# Side-chain changes in an antibody Fv designed against a DUF2513 protein

The starting design was an antibody Fv modelled against a bacterial DUF2513 domain-containing protein, with its heavy chain (HC) and light chain (LC) gathered around a target loop and the flanking strands. Nothing was measured: all structures and effects on binding were computed.

Target sequence: MKLNPDCIRDILITVESMEYNTAYTLTKLCTQLPSYSEEELNYHCLQLIDAGLLNAKAINVMGQISPQLWRIFDLTYPGHQFLADVRSDTTWNKTKKIAKNVGSESLHALKDIAVGVVTAAIQNQFGSH

Starting design: VH: QVQLQESGAELVRPGASVKLSCKASGYTFTSYAMNWVKQRPGQGLEWIGNIFPRDGGTNYNQKFKDKATLTVDKSSNTAYIQLSSPTSEDSAVYYCTRWSAGPPYWGQGTTLTVSA VL: DIQLTQSPALMSASPGEKVTMTCSASSSVDYIYWYQQKPRSSPKPWIYLTSDLVSGVPARFSGSGSGTSYSLTISSMEAEDAATYYCQQLQKSPSTFGGGTKLELK

Modelled complex:
């Protein structure tokens, strides 16, 4: 399945909204993000786990080739950092546009580009001198 | 909503091959294996096997590998179980069921009666 | 094959009593499912992933356990809880079910 950057950000936003010391199941995540299929949410959660952005666990279910998300516990420290960079629609849309233009929409590339977009925005705040 | 609709009750004579169906809706049919479970009257539950609709790959419980054949029709989102050479031991309710890391979904069951 | 042994096979409880039944696996599993079945009805998913209640299941039900030892508990028996309960492992092929615990109203 191709990576959907908007699904990635929507998952991170949803997980950040979780109350402290709670966990989401895949079913709960589907309820919170009904515009995505269960398959798409499971896939992107697995990618986020592999990238170290989610503190979550997957399990093996018979007949499924891919692991199935069991519970999401929290964002990791890197997950919070990435979300902070891409929370704003302005920053996010710029990040996605640059990623498309350079031909890489990998999660690694989105993270690096997002840092660059934020850095430029900070520099613009200091603009006169 | 996920729904699994099974075919109606069947009455067959011994040796007359029978094919039961399970029509799936409310989810991406090709993304989840379809499982079949047998329950004889007053008895427990037995897993027969499953089929992964994307590629037609099957896994069978060794007990049933010479009895049951699992197939799918992806265009109609329908899974099938065919029972060869039925005997009275095959008289049971047959369930289709989909499993994931969420709640499992079960069909209503199809009663098969094999009567001499 | 992972065998699931349910205990007791048959039990009864009066309204208001706490009910606990067990499911023991012949080798370690990460989770199990529970089903409720009443006569002339299909098995109904009841508890999934060891401890998560299926939507509509009363809060008096709970599930717990790990490894080879799992349990289903009803904190206060009600008449509608009289049924047969099955546990299932669906992690390793072949998927297997316990023999069931029949719970009767006393």
């Amino acid at each position: 399945m191709k990576l959907n950057p908007d699904c990635i950000r929507d998952i991170l936003i949803t997980v950040e909204s979780m109350e402290y010391n709670t966990a989401y199941t895949l079913t709960k995540l589907c309820t919170q993000l009904p515009s995505y299929s269960e398959e798409e949410l499971n896939y992107h959660c697995l990618q986020l786990i592999d990238a170290g952005l989610l503190n979550a666990k997957a399990i093996n279910v018979m007949g499924q080739i891919s692991p199935q998300l069991w519970r999401i516990f929290d964002l990791t420290y890197p997950g919070h950092q990435f979300l902070a960079d891409v929370r704003s629609d302005t920053t996010w849309n710029k990040t996605k546009k640059i990623a498309k233009n350079v031909g890489s929409e990998s999660l690694h590339a989105l993270k690096d580009i997002a840092v660059g977009v934020v850095t430029a925005a900070i520099q613009n705040q200091f603009g006169s001198h | 909503q996920v729904q699994l609709q099974e075919s109606g009750a069947e009455l067959v004579r011994p040796g007359a091959s029978v094919k039961l169906s399970c029509k799936a809706s409310g989810y991406t049919f090709t993304s989840y294996a379809m499982n079949w479970v047998k329950q004889r009257p007053g008895q427990g539950l037995e897993w027969i096997g499953n089929i992964f609709p994307r590629d037609g790959g099957t896994n069978y419980n060794q007990k049933f590998k010479d009895k049951a054949t699992l197939t799918v029709d992806k265009s109609s989102n329908t899974a099938y179980i065919q029972l060869s050479s039925p005997t009275s031991e095959d008289s049971a309710v047959y369930y289709c069921t989909r499993w994931s890391a969420g709640p499992p979904y079960w069909g209503q069951g199809t009663t098969l009666t094999v009567s001499a | 094959d992972i065998q699931l042994t349910q205990s007791p096979a048959l039990m009864s409880a009066s309204p208001g009593e706490k009910v606990t039944m067990t499911c023991s696996a012949s080798s370690s599993v990460d989770y199990i499912y529970w089903y409720q079945q009443k006569p002339r009805s299909s098995p109904k998913p009841w508890i999934y992933l060891t401890s998560d209640l299926v939507s509509g299941v009363p809060a008096r039900f709970s599930g717990s356990g790990s490894g080879t030892s799992y349990s289903l508990t009803i904190s206060s028996m009600e008449a509608e809880d009289a049924a047969t309960y099955y546990c299932q492992q669906l992690q390793k092929s072949p998927s297997t079910f316990g023999g069931g615990t029949k719970l009767e109203l006393k």

Numbering runs sequentially along each chain rather than by an antibody scheme. Binder residues are labelled HC or LC, and unlabelled residues belong to the target.

In the target loop, Met62 rested against HC Trp47, LC Ser93 and LC Ser95. On the strands, Ile59 met LC Tyr31 and HC Ala101, Trp70 met LC Leu49, and Arg71 paired with LC Asp52. An acidic helix offered Glu38 to HC Tyr32 and HC Arg98, and Glu39 to HC Ser31. Each trial was compared with the parent sequence, the best design at that point. Changes came in groups, so no outcome could be assigned to one alone.

## The light-chain loops and neighbouring heavy-chain sites

LC Y31W/Q91N was predicted to be tolerated, without displacing the parent sequence. LC Trp31 still covered Ile59 but lacked the tyrosine's hydrogen bond to the Asn60 backbone, and LC Asn91 gave up already faint contacts. The salt bridge from HC Arg98 to Glu38 also disappeared, although new HC contacts with Gln64 and Gln68 may have compensated.

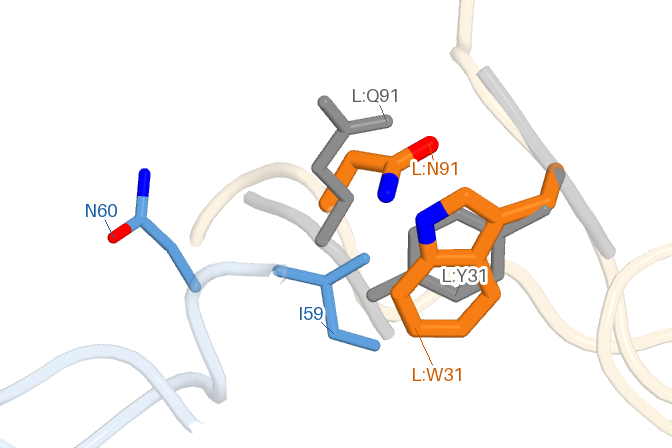
LC Y31W/Q91N near Ile59 and Asn60, with the old binder laid onto the new pose, old side chains gray, new ones orange and target residues blue. These views use one predicted model apiece and draw its polar contacts as dashes; the discussion ignores those that don't recur across predictions.

HC F52L with LC Y48R/S95L was predicted to be severely damaging. In the parent sequence, HC Phe52 lay against Ile65, LC Ser95 touched Met62, and LC Tyr48 grazed Thr25 and Thr27. The variant could not be placed reliably, so no new contacts were available to explain the result.

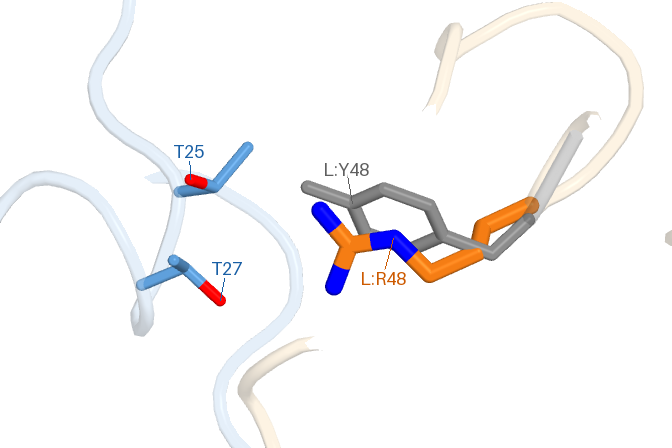
LC Y48R near Thr25 and Thr27, with the variant laid onto the earlier design's pose.

The variant carrying HC A101V/P103S and LC Y31F was expected to be a weaker binder. HC Val101 extended its reach to Val61 and Trp70, and LC Phe31 also gained Val61. However, the hydrogen bond to Asn60 went with the tyrosine hydroxyl, HC Ser103 let go of Thr27, and the Glu38 salt bridge broke. Extra nonpolar contact apparently did not repay these losses.

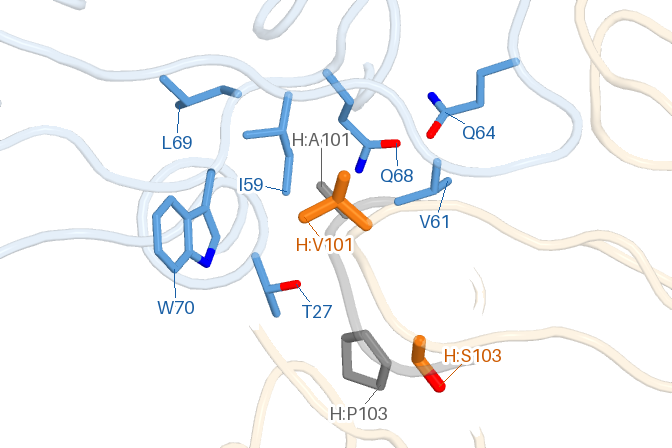
HC A101V/P103S among Thr27, Ile59, Val61, Gln68 and Trp70.

LC Y31L/S95G was predicted to leave binding about the same and was not kept. LC Leu31 retained Ile59 and traded the Asn60 hydrogen bond for contact with Trp70, while LC Gly95 only brushed Met62. As with tryptophan, this suggested that a sizeable hydrophobic residue at LC position 31 could manage without that bond.

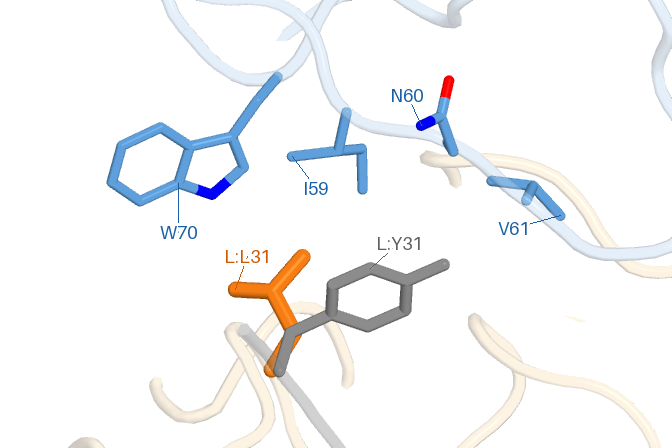
LC Y31L beside Ile59, Asn60, Val61 and Trp70.

Combining HC P103N with LC Y48R was predicted to weaken binding. LC Arg48 hydrogen-bonded to Thr27 and formed a salt bridge with Glu38, while HC Asn103 lost the proline's contact with Thr27. The pose shifted, and HC Tyr32 and HC Arg98 switched from Glu38 to Glu39. The added charge thus seemed to displace existing partners of Glu38.

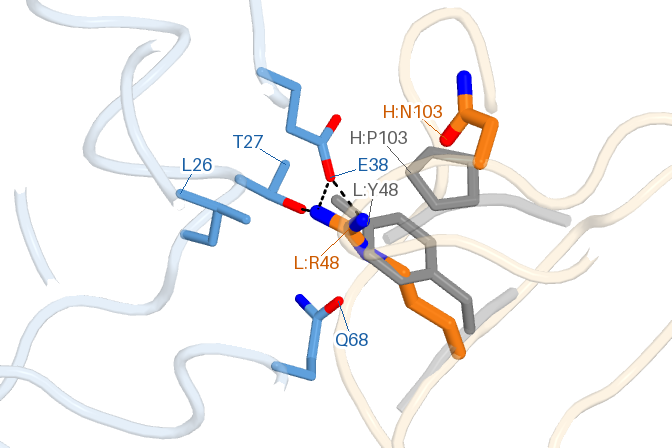
LC Y48R and HC P103N near Thr27 and Glu38, with the old binder laid onto the new pose.

HC Y32H with LC Y31S/Q91G was expected to give a much weaker binder. It removed two tyrosines, one bonded to Glu38 and the other engaging Ile59 and Asn60, along with a glutamine that made little contact. No dependable pose emerged, leaving the cause uncertain.

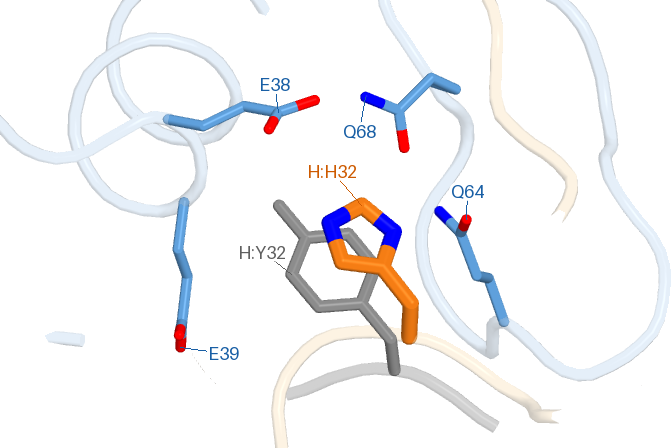
HC Y32H with Glu38, Glu39, Gln64 and Gln68.

## The target loop and its adjoining strands

HC A33G/A101S was predicted to be advantageous, and both changes entered the parent sequence. HC Ala33 had leaned on Gly63 and bonded through its backbone to Gln64, whereas HC Gly33 formed a backbone-to-backbone hydrogen bond with Gly63. Losing the methyl group plausibly allowed a closer approach. HC Ser101 kept Gln68 and exchanged contact with Ile59 for a hydrogen bond to the Leu69 backbone, which alanine's side chain cannot make. HC Pro103 lost contact with Thr27.

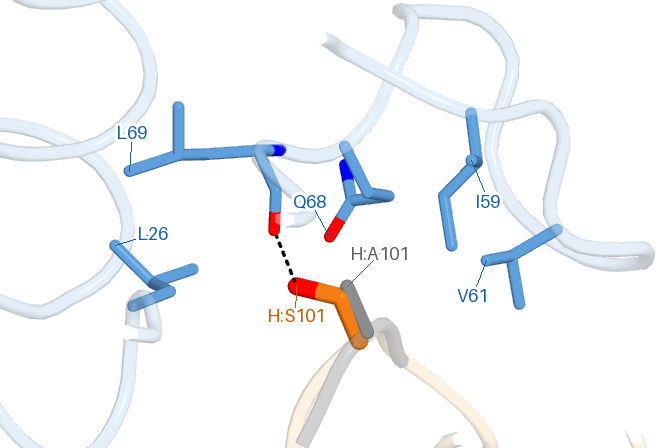
HC A101S near Ile59, Gln68 and Leu69.

HC F52H with LC L90F/S93D was predicted to strengthen binding and was carried forward. HC His52 retained Ile65 but not Gly63, LC Phe90 kept Val61 and the backbone bond to Met62, and LC Asp93 stayed against Met62. These similar contacts explained little. The gain may have arisen elsewhere, as HC Pro103 returned to Thr27 and LC Tyr48 settled against Thr25 with a hydrogen bond.

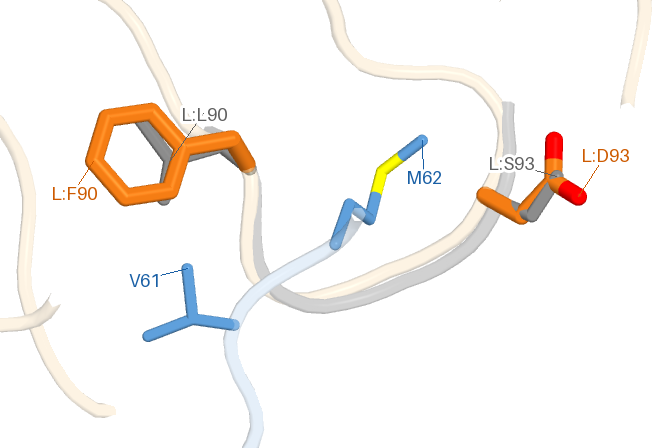
LC L90F/S93D beside Val61 and Met62.

## CDR-H1, CDR-H3 and the acidic helix

For HC S100N with LC Y48Q, binding was predicted to weaken sharply. HC Asn100 hydrogen-bonded to Glu38, which the serine had only skimmed. LC Gln48, however, lost the tyrosine's hold on Thr25 and scarcely reached Thr27, and LC Leu49 released Thr25 and Arg71. Loosening this patch probably outweighed the new bond.

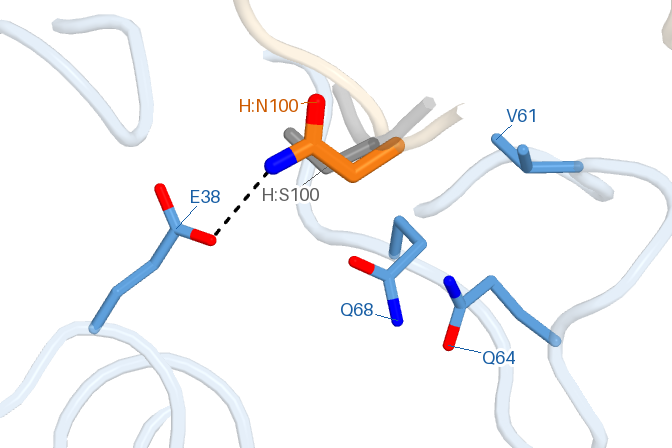
HC S100N with Glu38, Val61, Gln64 and Gln68.

HC S31R/G33P was predicted to be highly damaging. HC Arg31 added a salt bridge to Glu39, but HC Pro33 merely touched Gly63 where glycine had bonded to it, and HC His52 left Ile65. Proline has no amide hydrogen and restricts the backbone, which likely suited this close approach poorly.

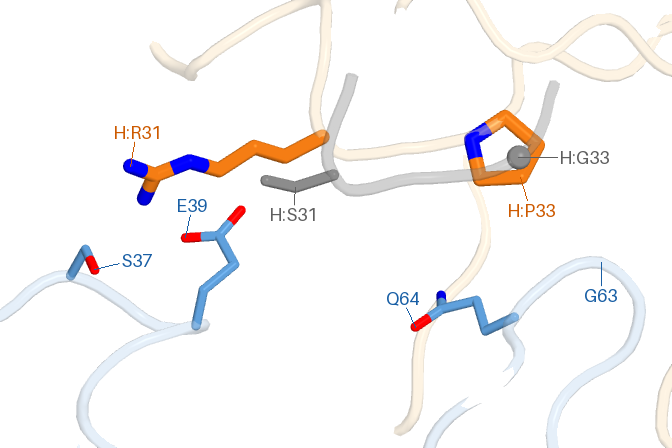
HC S31R/G33P near Ser37, Glu39, Gly63 and Gln64.

With HC S31G/S101T/G102P, the Fv was expected to be a far weaker binder. The replaced serines had contacted Glu39, Gln68 and Leu69, while HC Gly102 lay just within reach of Thr27. A branched residue followed by proline may have distorted CDR-H3, but the pose was too uncertain to tell.

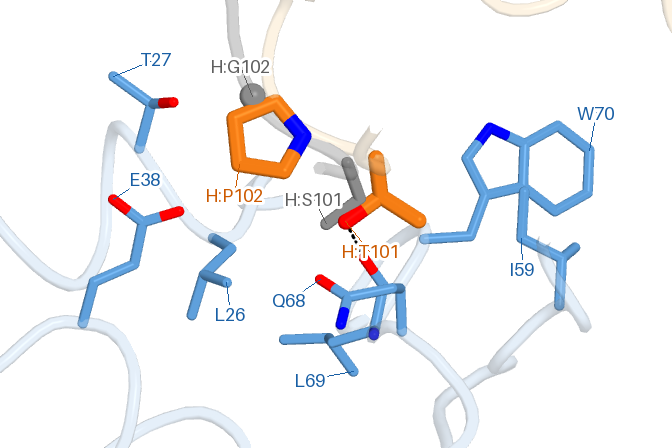
HC S101T/G102P near Thr27, Gln68, Leu69 and Trp70.

HC S100R/S101V was predicted to weaken binding greatly. HC Val101 gained Ile59, Trp70 and a backbone hydrogen bond to Gln68, but forfeited the bond to Leu69. HC Arg100 bonded to Thr27, while HC Pro103 came off that residue and LC Tyr48 came off Thr25. The long arginine may have intruded on the threonine patch.

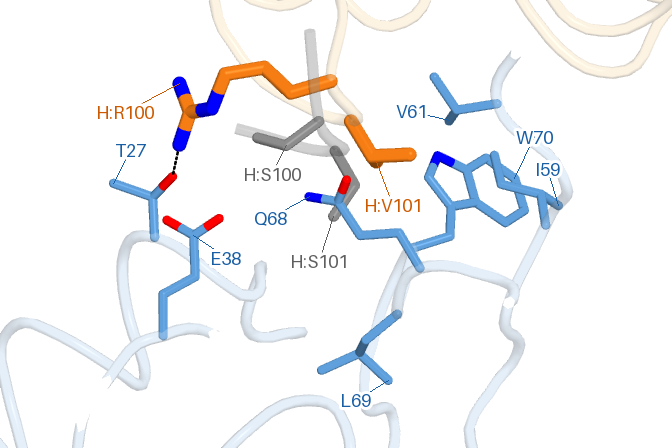
HC S100R/S101V among Thr27, Ile59, Gln68, Leu69 and Trp70.

The HC S31H/Y32V variant was expected to be a stronger binder and became the parent sequence. HC His31 kept the serine's contact with Glu39 and added a hydrogen bond, a natural role for an imidazole beside a carboxylate. HC Val32 retained only Gln64, surrendering the tyrosine's bonds to both glutamates. Those bonds appeared dispensable in this pairing.

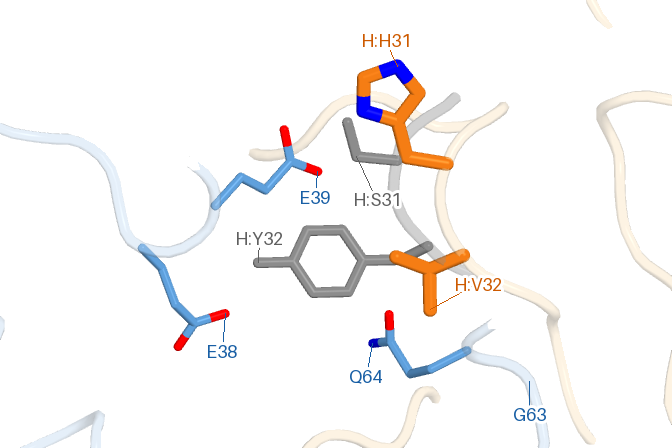
HC S31H/Y32V with Glu38, Glu39, Gly63 and Gln64.

HC V32R/S100A was predicted to be very damaging. It put a long, charged residue where valine had met Gln64 and removed a hydroxyl that lay near Glu38. No trustworthy placement was found, so the reason remained open, but nearby glutamates were evidently no guarantee that arginine would help.

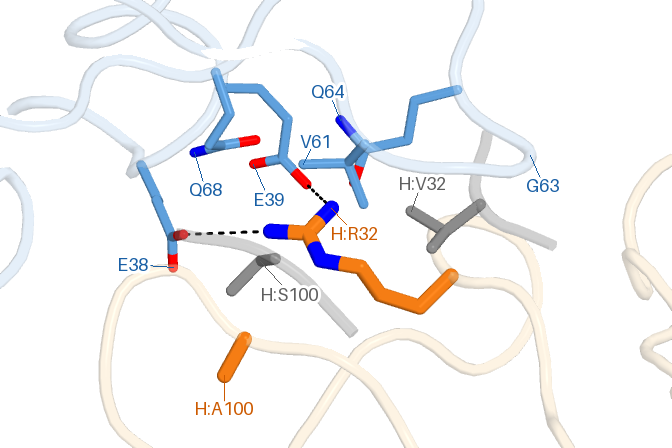
HC V32R/S100A near Glu38, Glu39, Gln64 and Gln68.

## CDR-L3 and the flanking contacts

LC S51G/Q91Y was predicted to weaken binding substantially. LC Ser51 had hydrogen-bonded to Arg71, and the LC Gln91 backbone to Asn60. Neither replacement held a steady contact, and a new one between LC Phe90 and Met62 apparently could not offset the two lost bonds.

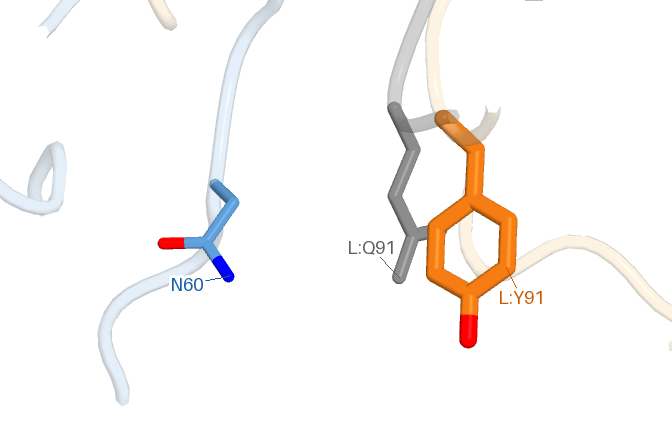
LC Q91Y beside Asn60.

HC P103A with LC F90L was expected to yield a weaker binder. LC Leu90 made the same contacts as the phenylalanine, while HC Ala103 met Thr27 through a backbone hydrogen bond in place of ring packing. Contacts with the acidic helix rearranged: several formed, but HC His31 lost its bond to Glu39, and HC Val32 left Gln64. This mixed exchange did not clearly explain the decline.

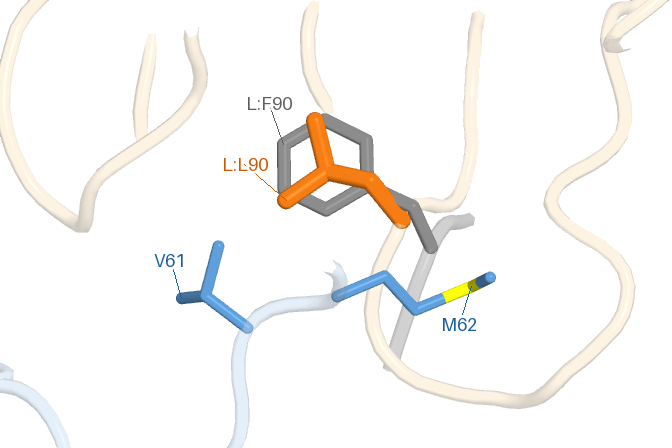
LC F90L beside Val61 and Met62.

## What the target wants from a binder

The best design carried HC S31H/Y32V/A33G/F52H/A101S and LC L90F/S93D. It was expected to be a far stronger binder than the starting design, and its interface was modelled with confidence.

Final design: VH: QVQLQESGAELVRPGASVKLSCKASGYTFTHVGMNWVKQRPGQGLEWIGNIHPRDGGTNYNQKFKDKATLTVDKSSNTAYIQLSSPTSEDSAVYYCTRWSSGPPYWGQGTTLTVSA VL: DIQLTQSPALMSASPGEKVTMTCSASSSVDYIYWYQQKPRSSPKPWIYLTSDLVSGVPARFSGSGSGTSYSLTISSMEAEDAATYYCQQFQKDPSTFGGGTKLELK

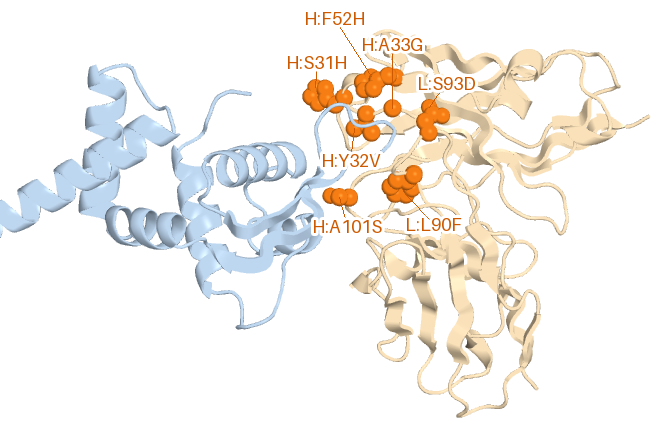
The whole final complex, with the target pale blue, the binder pale orange and side chains that differ from the start as orange spheres.

The predictions favored enclosing Met62 with HC Trp47, HC Trp99, LC Asp93 and LC Ser95, with LC Phe90 against Val61 and HC His52 against Ile65. They also favored small residues able to bond to the target backbone, namely HC Gly33 at Gly63 and HC Ser101 at Leu69. A large aromatic or aliphatic residue at LC position 31 suited Ile59. At the edges, the preferred design matched HC His31 to Glu39, HC Arg98 to Glu38, and LC Ser51 and LC Asp52 to Arg71, with the rings of LC Tyr48 and HC Pro103 on the threonine patch.

Although no change was tested alone, the predictions argued against replacing LC Tyr48, HC Ser100 or HC Pro103. They likewise disfavored branched residues at HC position 101, new prolines in the HC loops and additional arginines. Extra salt bridges or nonpolar contacts were generally not expected to help when they came at the cost of existing hydrogen bonds.